# A nanobody interface with a Microviridae nonstructural protein

The starting design is a 122-residue nanobody (VHH) modelled against a nonstructural protein from unclassified Microviridae, or possibly one domain of it.

Target sequence: MESNRYFKIFSVFDSKAASFGVPFADHQEGSAIRNFADAVNDGSNPNNMWHNHPEDFSLFQLAEFDNNTGEIVPIKPKSLVTASALQTFKQPELKLDA

Starting design: EVQLQASGGGFVQPGGSLRLSCAASGSTFIFFAMGWFRQAPGKEREFVSAILMLGPGRSYYADSVKGRFTISRDNSKNTVYLQMNSLRAEDTATYYCAPVAFNFSPRSVQYWGQGTQVTVSS

Backbone model:
Amino acid sequence: MESNRYFKIFSVFDSKAASFGVPFADHQEGSAIRNFADAVNDGSNPNNMWHNHPEDFSLFQLAEFDNNTGEIVPIKPKSLVTASALQTFKQPELKLDA
Amino acid sequence: EVQLQASGGGFVQPGGSLRLSCAASGSTFIFFAMGWFRQAPGKEREFVSAILMLGPGRSYYADSVKGRFTISRDNSKNTVYLQMNSLRAEDTATYYCAPVAFNFSPRSVQYWGQGTQVTVSS
Repeated sequence: MESNRYFKIFSVFDSKAASFGVPFADHQEGSAIRNFADAVNDGSNPNNMWHNHPEDFSLFQLAEFDNNTGEIVPIKPKSLVTASALQTFKQPELKLDA
Repeated sequence: EVQLQASGGGFVQPGGSLRLSCAASGSTFIFFAMGWFRQAPGKEREFVSAILMLGPGRSYYADSVKGRFTISRDNSKNTVYLQMNSLRAEDTATYYCAPVAFNFSPRSVQYWGQGTQVTVSS
């Protein structure tokens, strides 16, 4: 298998919305996990939901893509890692007075 | 997380042309597909065109724009373009670019950047 021919297709599952986000590609699972970890740990954007609610998001592989033929081959969705397992920051503790 | 800025809109007469561009920044991901959507006042956001960011770059078009609009990409610049020819009054809308799911549905889009206004009027 040529390393540049096949892409793996990934998406992040939102457990609260019960839906997958937009797909993205990488040649290797390990690289995709590393990029996902970097995004999860990026607190510079207050709208980054993977950072703000990491317990709700998980990275999956959904397909392979043949870059020579354009064929997309779906797989049974393969859970790889939760965002919370990759975080390097402390979760805020939410306390409610009542 | 991803900043997507659509630009190139403007005021044009019917039959004229415009070229929109969309630059992605702040992303380490290779999105599978990028697309253009548009929204006229009082209407729902609708799909216009999409292009695969992988392989030969297969392109897709809504029926209303086929033969008039051409989507393209420049992966060296992380940029997609929409060449709009033979513009009509009904093409008047705010145009948005976004990464897209396979179904090209606007409901699959996780966030919308700023759009660019296209106005076609005599």

All structures and binding changes come from a model's predictions for each variant, not from measurement. Numbering is sequential along each chain and follows no antibody scheme.

In the binder's CDR1, F29 lies against target F24, N35, A39 and W50, while I30, F31 and F32 run alongside target V22 to A25. In CDR2, L54 meets target F7, A25 and F65, and G55 hydrogen-bonds to target N67. In CDR3, P99, F102 and Q110 touch target V22, I72 and G21, respectively.

## The hydrophobic stretch of CDR1

Round 1 tests F29W, for which the model expects binding to fall. The original phenylalanine sits among target F24, N35, A39 and W50, whereas the tryptophan variant cannot be placed reliably. The larger indole may not fit this partly aromatic pocket.

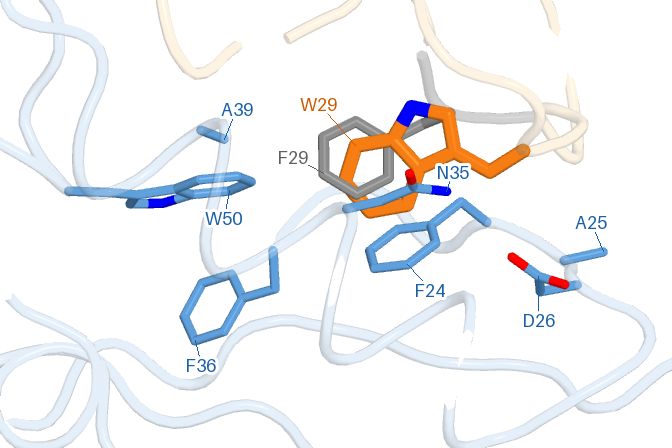
F29W near target F24, N35, A39 and W50, with the old side chain gray, the new one orange and target residues blue. Here and below, any dashes link polar atoms that lie close in one sampled model; the text follows the consensus of the predictions, so the two can differ.

In round 2, I30Y appears to impair predicted binding. Binder I30 rests on target A25 and shares a backbone hydrogen bond with it. With tyrosine the pose becomes uncertain, perhaps because the long ring hinders that close approach of the main chains.

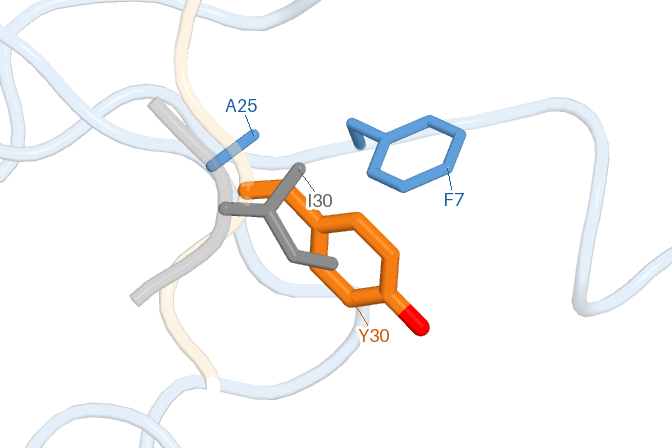
I30Y beside target F7 and A25.

Swapping in F31L/F32I in round 3 is predicted to leave a weaker binder. Binder F31 covers target V22, and binder F32 contacts target I9, P23, F65 and I72 while pairing its backbone with P23. The variant has no dependable pose. Smaller aliphatic groups may cover this surface less well, although the two effects cannot be separated.

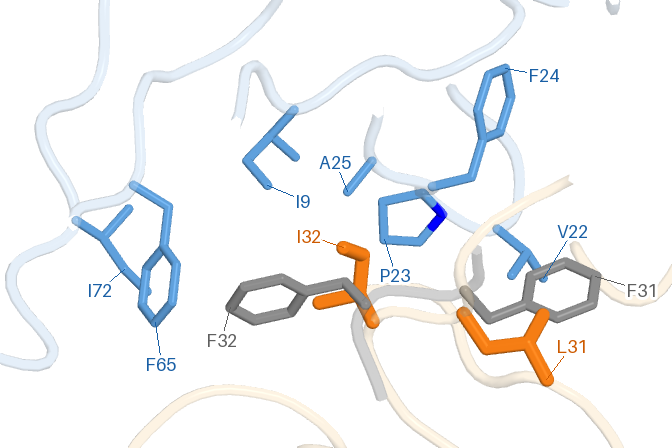
F31L/F32I with target I9, V22, P23, F65 and I72.

In round 4, F31V, applied to the starting design, yields a looser binder in the model. The ring that lay on target V22 is gone, and no clear binding mode emerges. Hydrophobicity alone seems insufficient here, possibly because valine lacks the reach of phenylalanine.

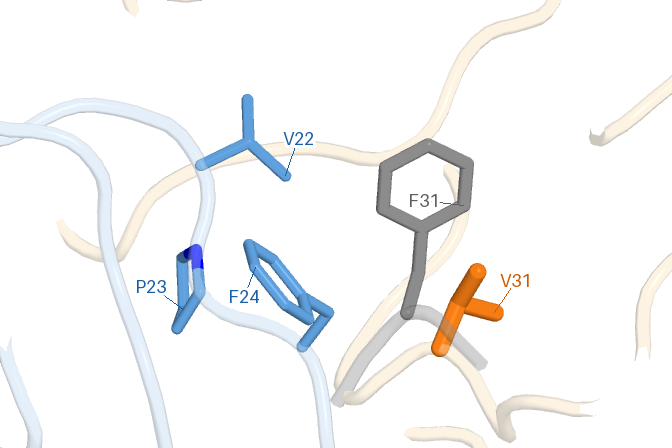
F31V beside target V22, P23 and F24.

## CDR3 beside target V22 and P23

Applied to the starting design in round 5, A101D favors predicted binding. Alanine and aspartate both only graze target V22 and P23, and binder F32 loses its contact with target I9, so the contacts do not explain the gain. The A101D variant becomes the current lead.

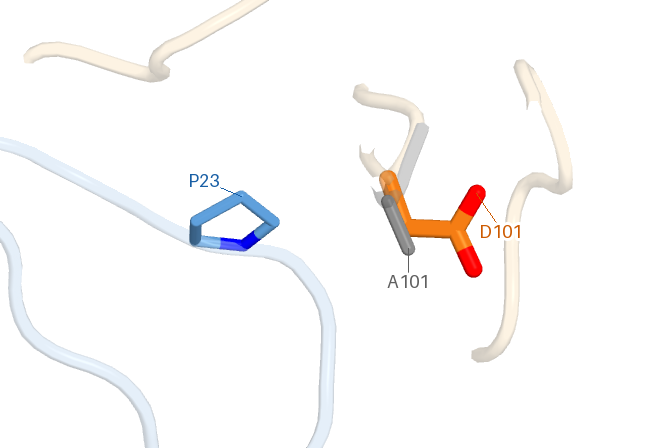
A101D beside target P23.

In round 6, V100K appears to compromise modelled binding severely. Binder V100 only brushes target V22 and P23, yet the lysine variant has no reliable placement. A compact side chain may be needed to support the shape of the loop.

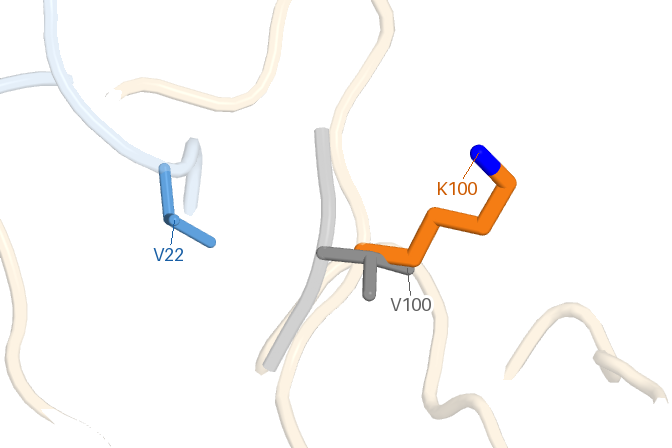
V100K beside target V22.

## The CDR1 aromatics and the CDR2 glycine

For F29Y/D101N in round 7, the model expects binding to fall sharply. One edit adds a hydroxyl to the ring lying against target F24 and W50, and the other removes the charge near target V22 and P23. The resulting pose is uncertain. Burying a hydroxyl can be costly, but either edit could be responsible.

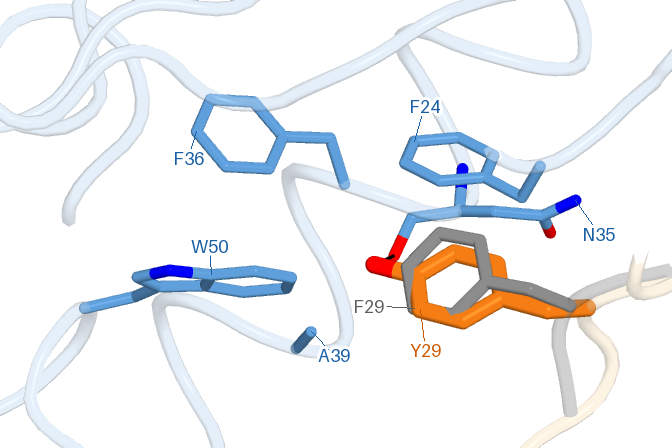
F29Y among target F24, N35, F36, A39 and W50.

In round 8, G55K appears to impair predicted binding greatly. Binder G55 hydrogen-bonds through its backbone to target N67, while the lysine variant finds no convincing pose. Glycine permits close approaches and unusual backbone angles, either of which this loop may require.

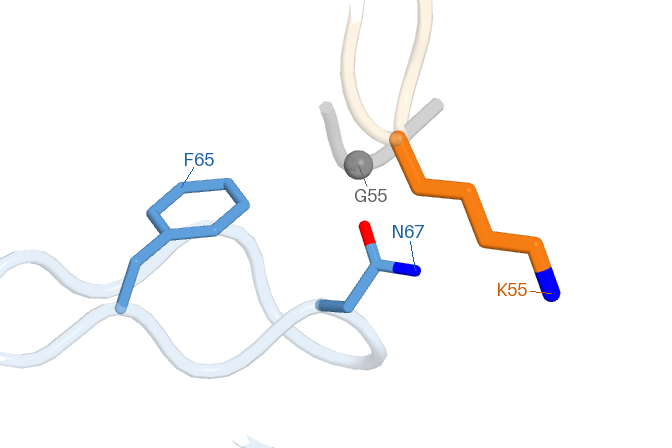
G55K beside target F65 and N67.

Swapping in F29G/F32W in round 9 is expected to leave a much weaker binder. The pair removes the ring facing target F24 and W50 and enlarges the one facing target P23, F65 and I72. The complex is no longer well defined, which could reflect an emptied pocket, a crowded one or both.

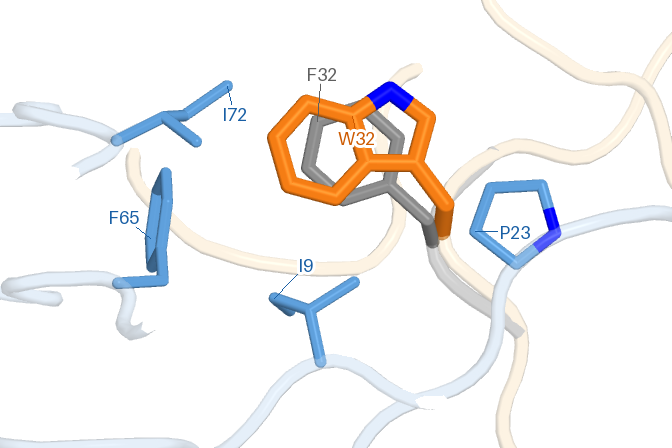
F32W, with the variant laid onto the earlier design's pose, near target I9, P23, F65 and I72.

In round 10, G55W yields a far looser binder in the model. A bulky indole now occupies the position that bonded to target N67, and no trustworthy pose results. Since an aromatic residue fares as poorly as a charged one, the loss of glycine itself is a plausible cause.

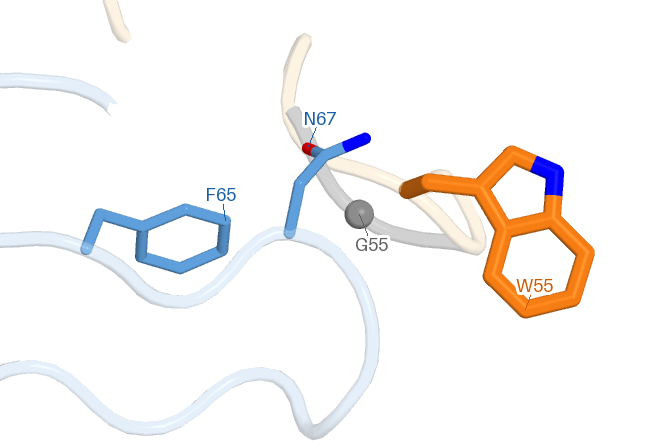
G55W, with the variant laid onto the earlier design's pose, near target F65 and N67.

Applied to the current lead in round 11, F29W strongly disfavors predicted binding. As in round 1, defined packing against target F24, N35, A39 and W50 gives way to an uncertain pose. The presence of A101D does not seem to make the larger ring acceptable.

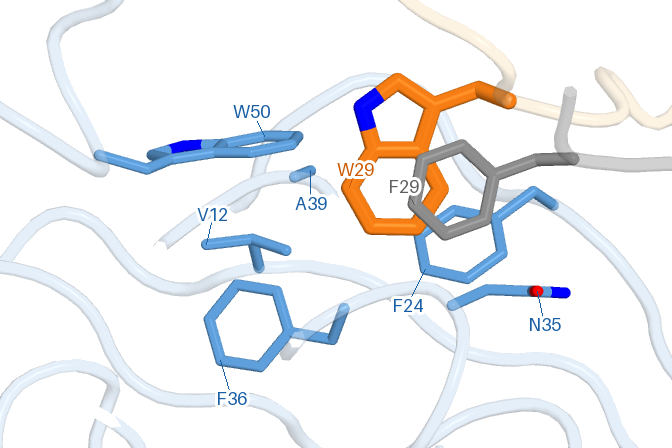
F29W among target V12, F24, N35, F36, A39 and W50.

## The CDR3 prolines

In round 12, P106V appears to compromise computed binding heavily. Neither residue keeps a steady hold on the target, but a hydrogen bond between binder E1 and target N45 disappears. Proline restricts the backbone, so replacing it may alter CDR3 and shift how the nanobody sits.

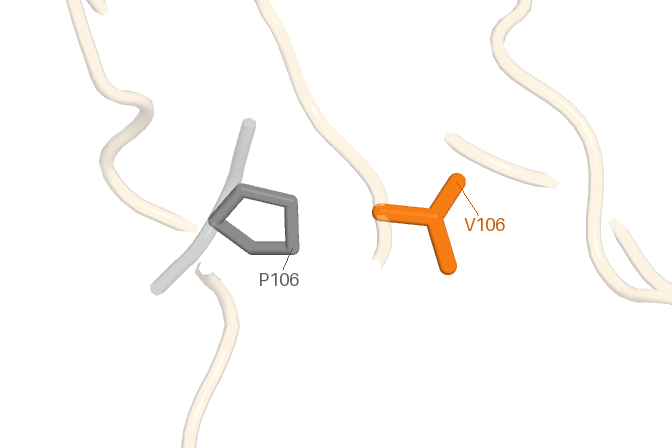
P106V, with the old binder laid onto the new pose and no target residue near enough to draw.

For P106R in round 13, the model expects binding to fall. Arginine also finds no lasting partner on the target, and binder E1 again loses its bond to target N45. The drop is smaller than with valine, but both are consistent with a structural role for the proline.

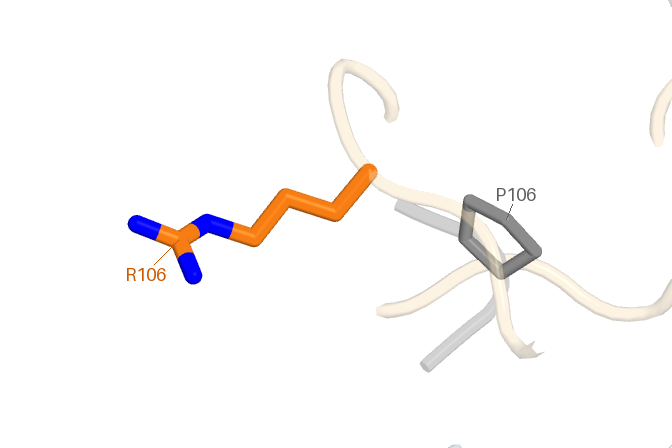
P106R, with the old binder laid onto the new pose and no target residue within drawing range.

In round 14, F32Y/P99L appears to impair predicted binding severely. In the current lead, F32 meets target P23, F65 and I72, and P99 rests on target V22. The variant cannot be positioned with confidence. A hydroxyl on a nonpolar patch and a less constrained CDR3 are both possible causes, and neither is tested alone.

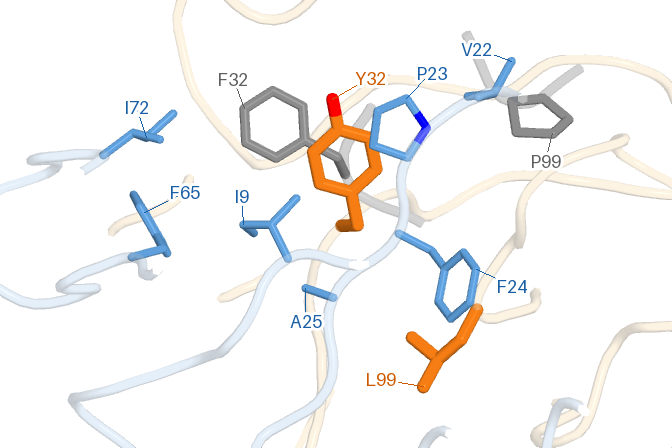
F32Y/P99L with target I9, V22, P23, F65 and I72.

## Along CDR2 and the start of CDR3

Swapping in G55S in round 15 is predicted to leave a much weaker binder. Serine keeps the backbone hydrogen bond to target N67. Elsewhere, binder F32 regains contact with target I9 and binder E1 loses its bond to target N45. That even a small side chain costs so much, with the local bond intact, suggests that the loop depends on glycine's geometry.

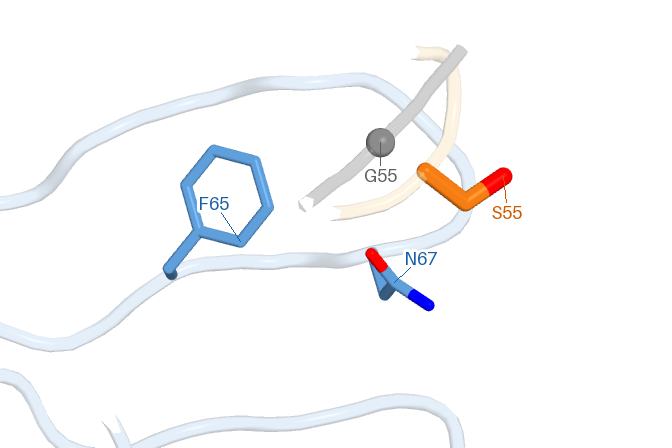
G55S beside target F65 and N67.

In round 16, L52S yields a far looser binder in the prediction. Binder L52 has no persistent contact with the target, yet the serine variant lacks a settled pose. The contacts offer no explanation, though a short side chain might give the neighboring loops less support.

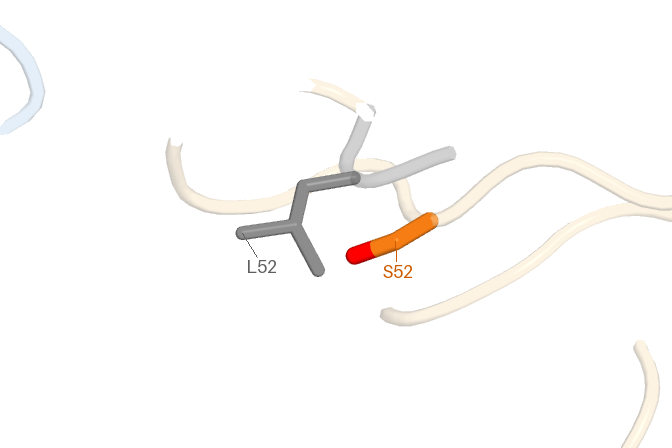
L52S, with no target residue close enough to draw.

Applied to the current lead in round 17, V100Y strongly disfavors modelled binding. Valine's marginal contact with target V22 and P23 gives way to an unreliable pose. Together with V100K, this suggests that the position tolerates longer side chains poorly, whether charged or aromatic.

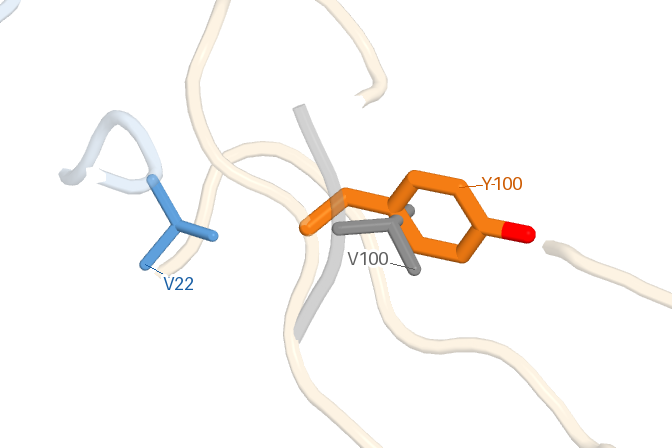
V100Y, with the variant laid onto the earlier design's pose, near target V22.

## The rim of the interface

In round 18, T28R appears to boost predicted binding. Threonine makes no sustained contact, whereas arginine lies along target D38 and A39, forms a salt bridge with target D42 and hydrogen-bonds through its backbone to target N35. Its length and positive charge plausibly suit this acidic helix and the loop that follows. T28R joins A101D in the current lead.

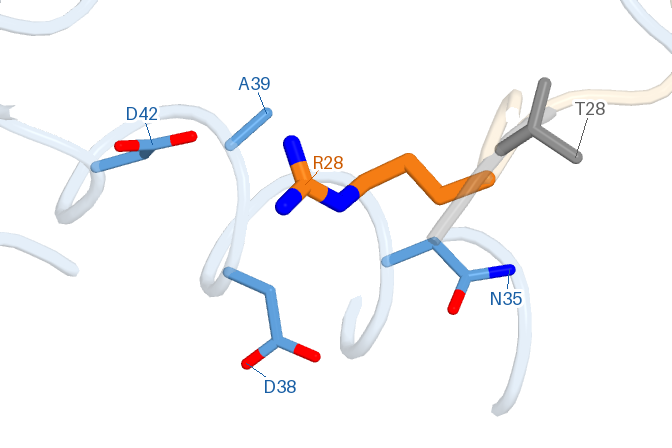
T28R with target N35, D38, A39 and D42.

For L52Q/S108G in round 19, the model expects binding to rise. Binder position 52 still has no steady target contact, and position 108 gives up its faint touch on target G21 and V22. The adjacent binder R107, however, now rests on target S19 and forms a backbone hydrogen bond with target V22. Binder L54 and F102 lose their contacts with target A25 and I9, respectively.

Glycine may let CDR3 bend so that its neighbor can pair with the target, and glutamine may preserve bulk that serine lacked at position 52. Neither edit is isolated, and both are carried forward.

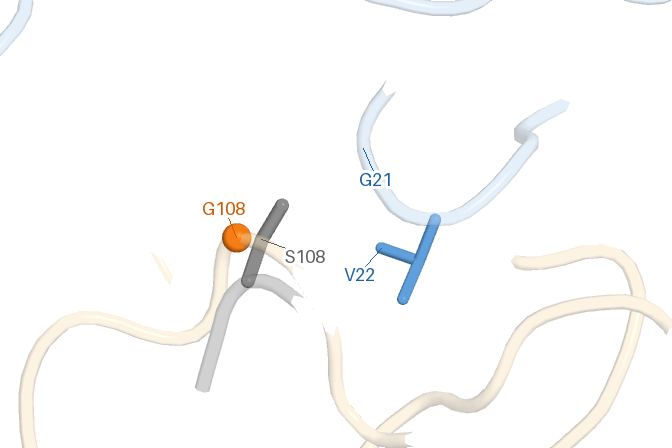
S108G beside target G21 and V22.

## The complete interface

The best design overall carries T28R/L52Q/A101D/S108G. It is predicted to bind far better than the starting design, and its interface is modelled with confidence.

Final design: EVQLQASGGGFVQPGGSLRLSCAASGSRFIFFAMGWFRQAPGKEREFVSAIQMLGPGRSYYADSVKGRFTISRDNSKNTVYLQMNSLRAEDTATYYCAPVDFNFSPRGVQYWGQGTQVTVSS

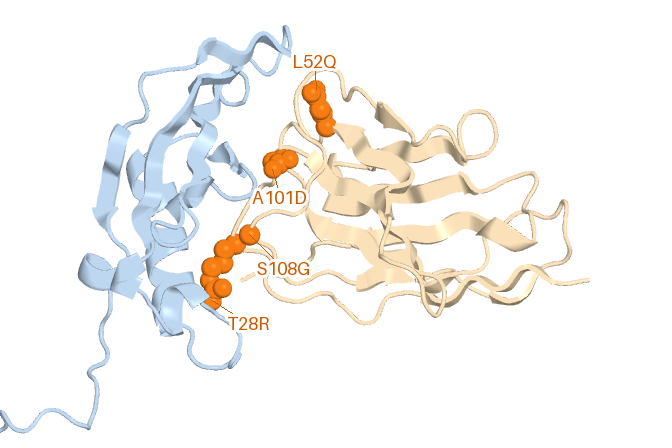
The whole final complex, with the target pale blue, the binder pale orange and the side chains that differ from the start as orange spheres.

The predictions favor a binder that pairs its backbone with the target stretch from V22 to A25 and covers the hydrophobic surface around it. Binder R107, F32 and I30 make main-chain hydrogen bonds to target V22, P23 and A25, respectively. Phenylalanine is preferred at binder position 29, against target F24, N35, F36, A39 and W50, and at position 31, over target V22. Isoleucine is preferred to tyrosine at position 30. Binder F32, against target I9, P23, F65 and I72, also seems worth keeping, although it is only ever changed alongside another residue, as is binder P99.

Around this core, the model favors a long, positively charged arginine at binder position 28 facing target D42, and glycine at position 55 beside target N67. Binder L54 supplies nonpolar contact with target F7 and F65, while binder Q110 reaches target N48 and M49 and binder Y111 hydrogen-bonds to target N45, though these positions are untested. Binder D101 and the Q52/G108 pair are favored despite making little direct contact.

The predictions argue against enlarging binder F29 or I30, shrinking F31, adding a side chain at G55, placing a long residue at V100, replacing P106 or cutting position 52 down to serine. Several of these positions make little or no contact, which suggests that this target needs the shape of the binder's loops preserved along with the side chains that touch it.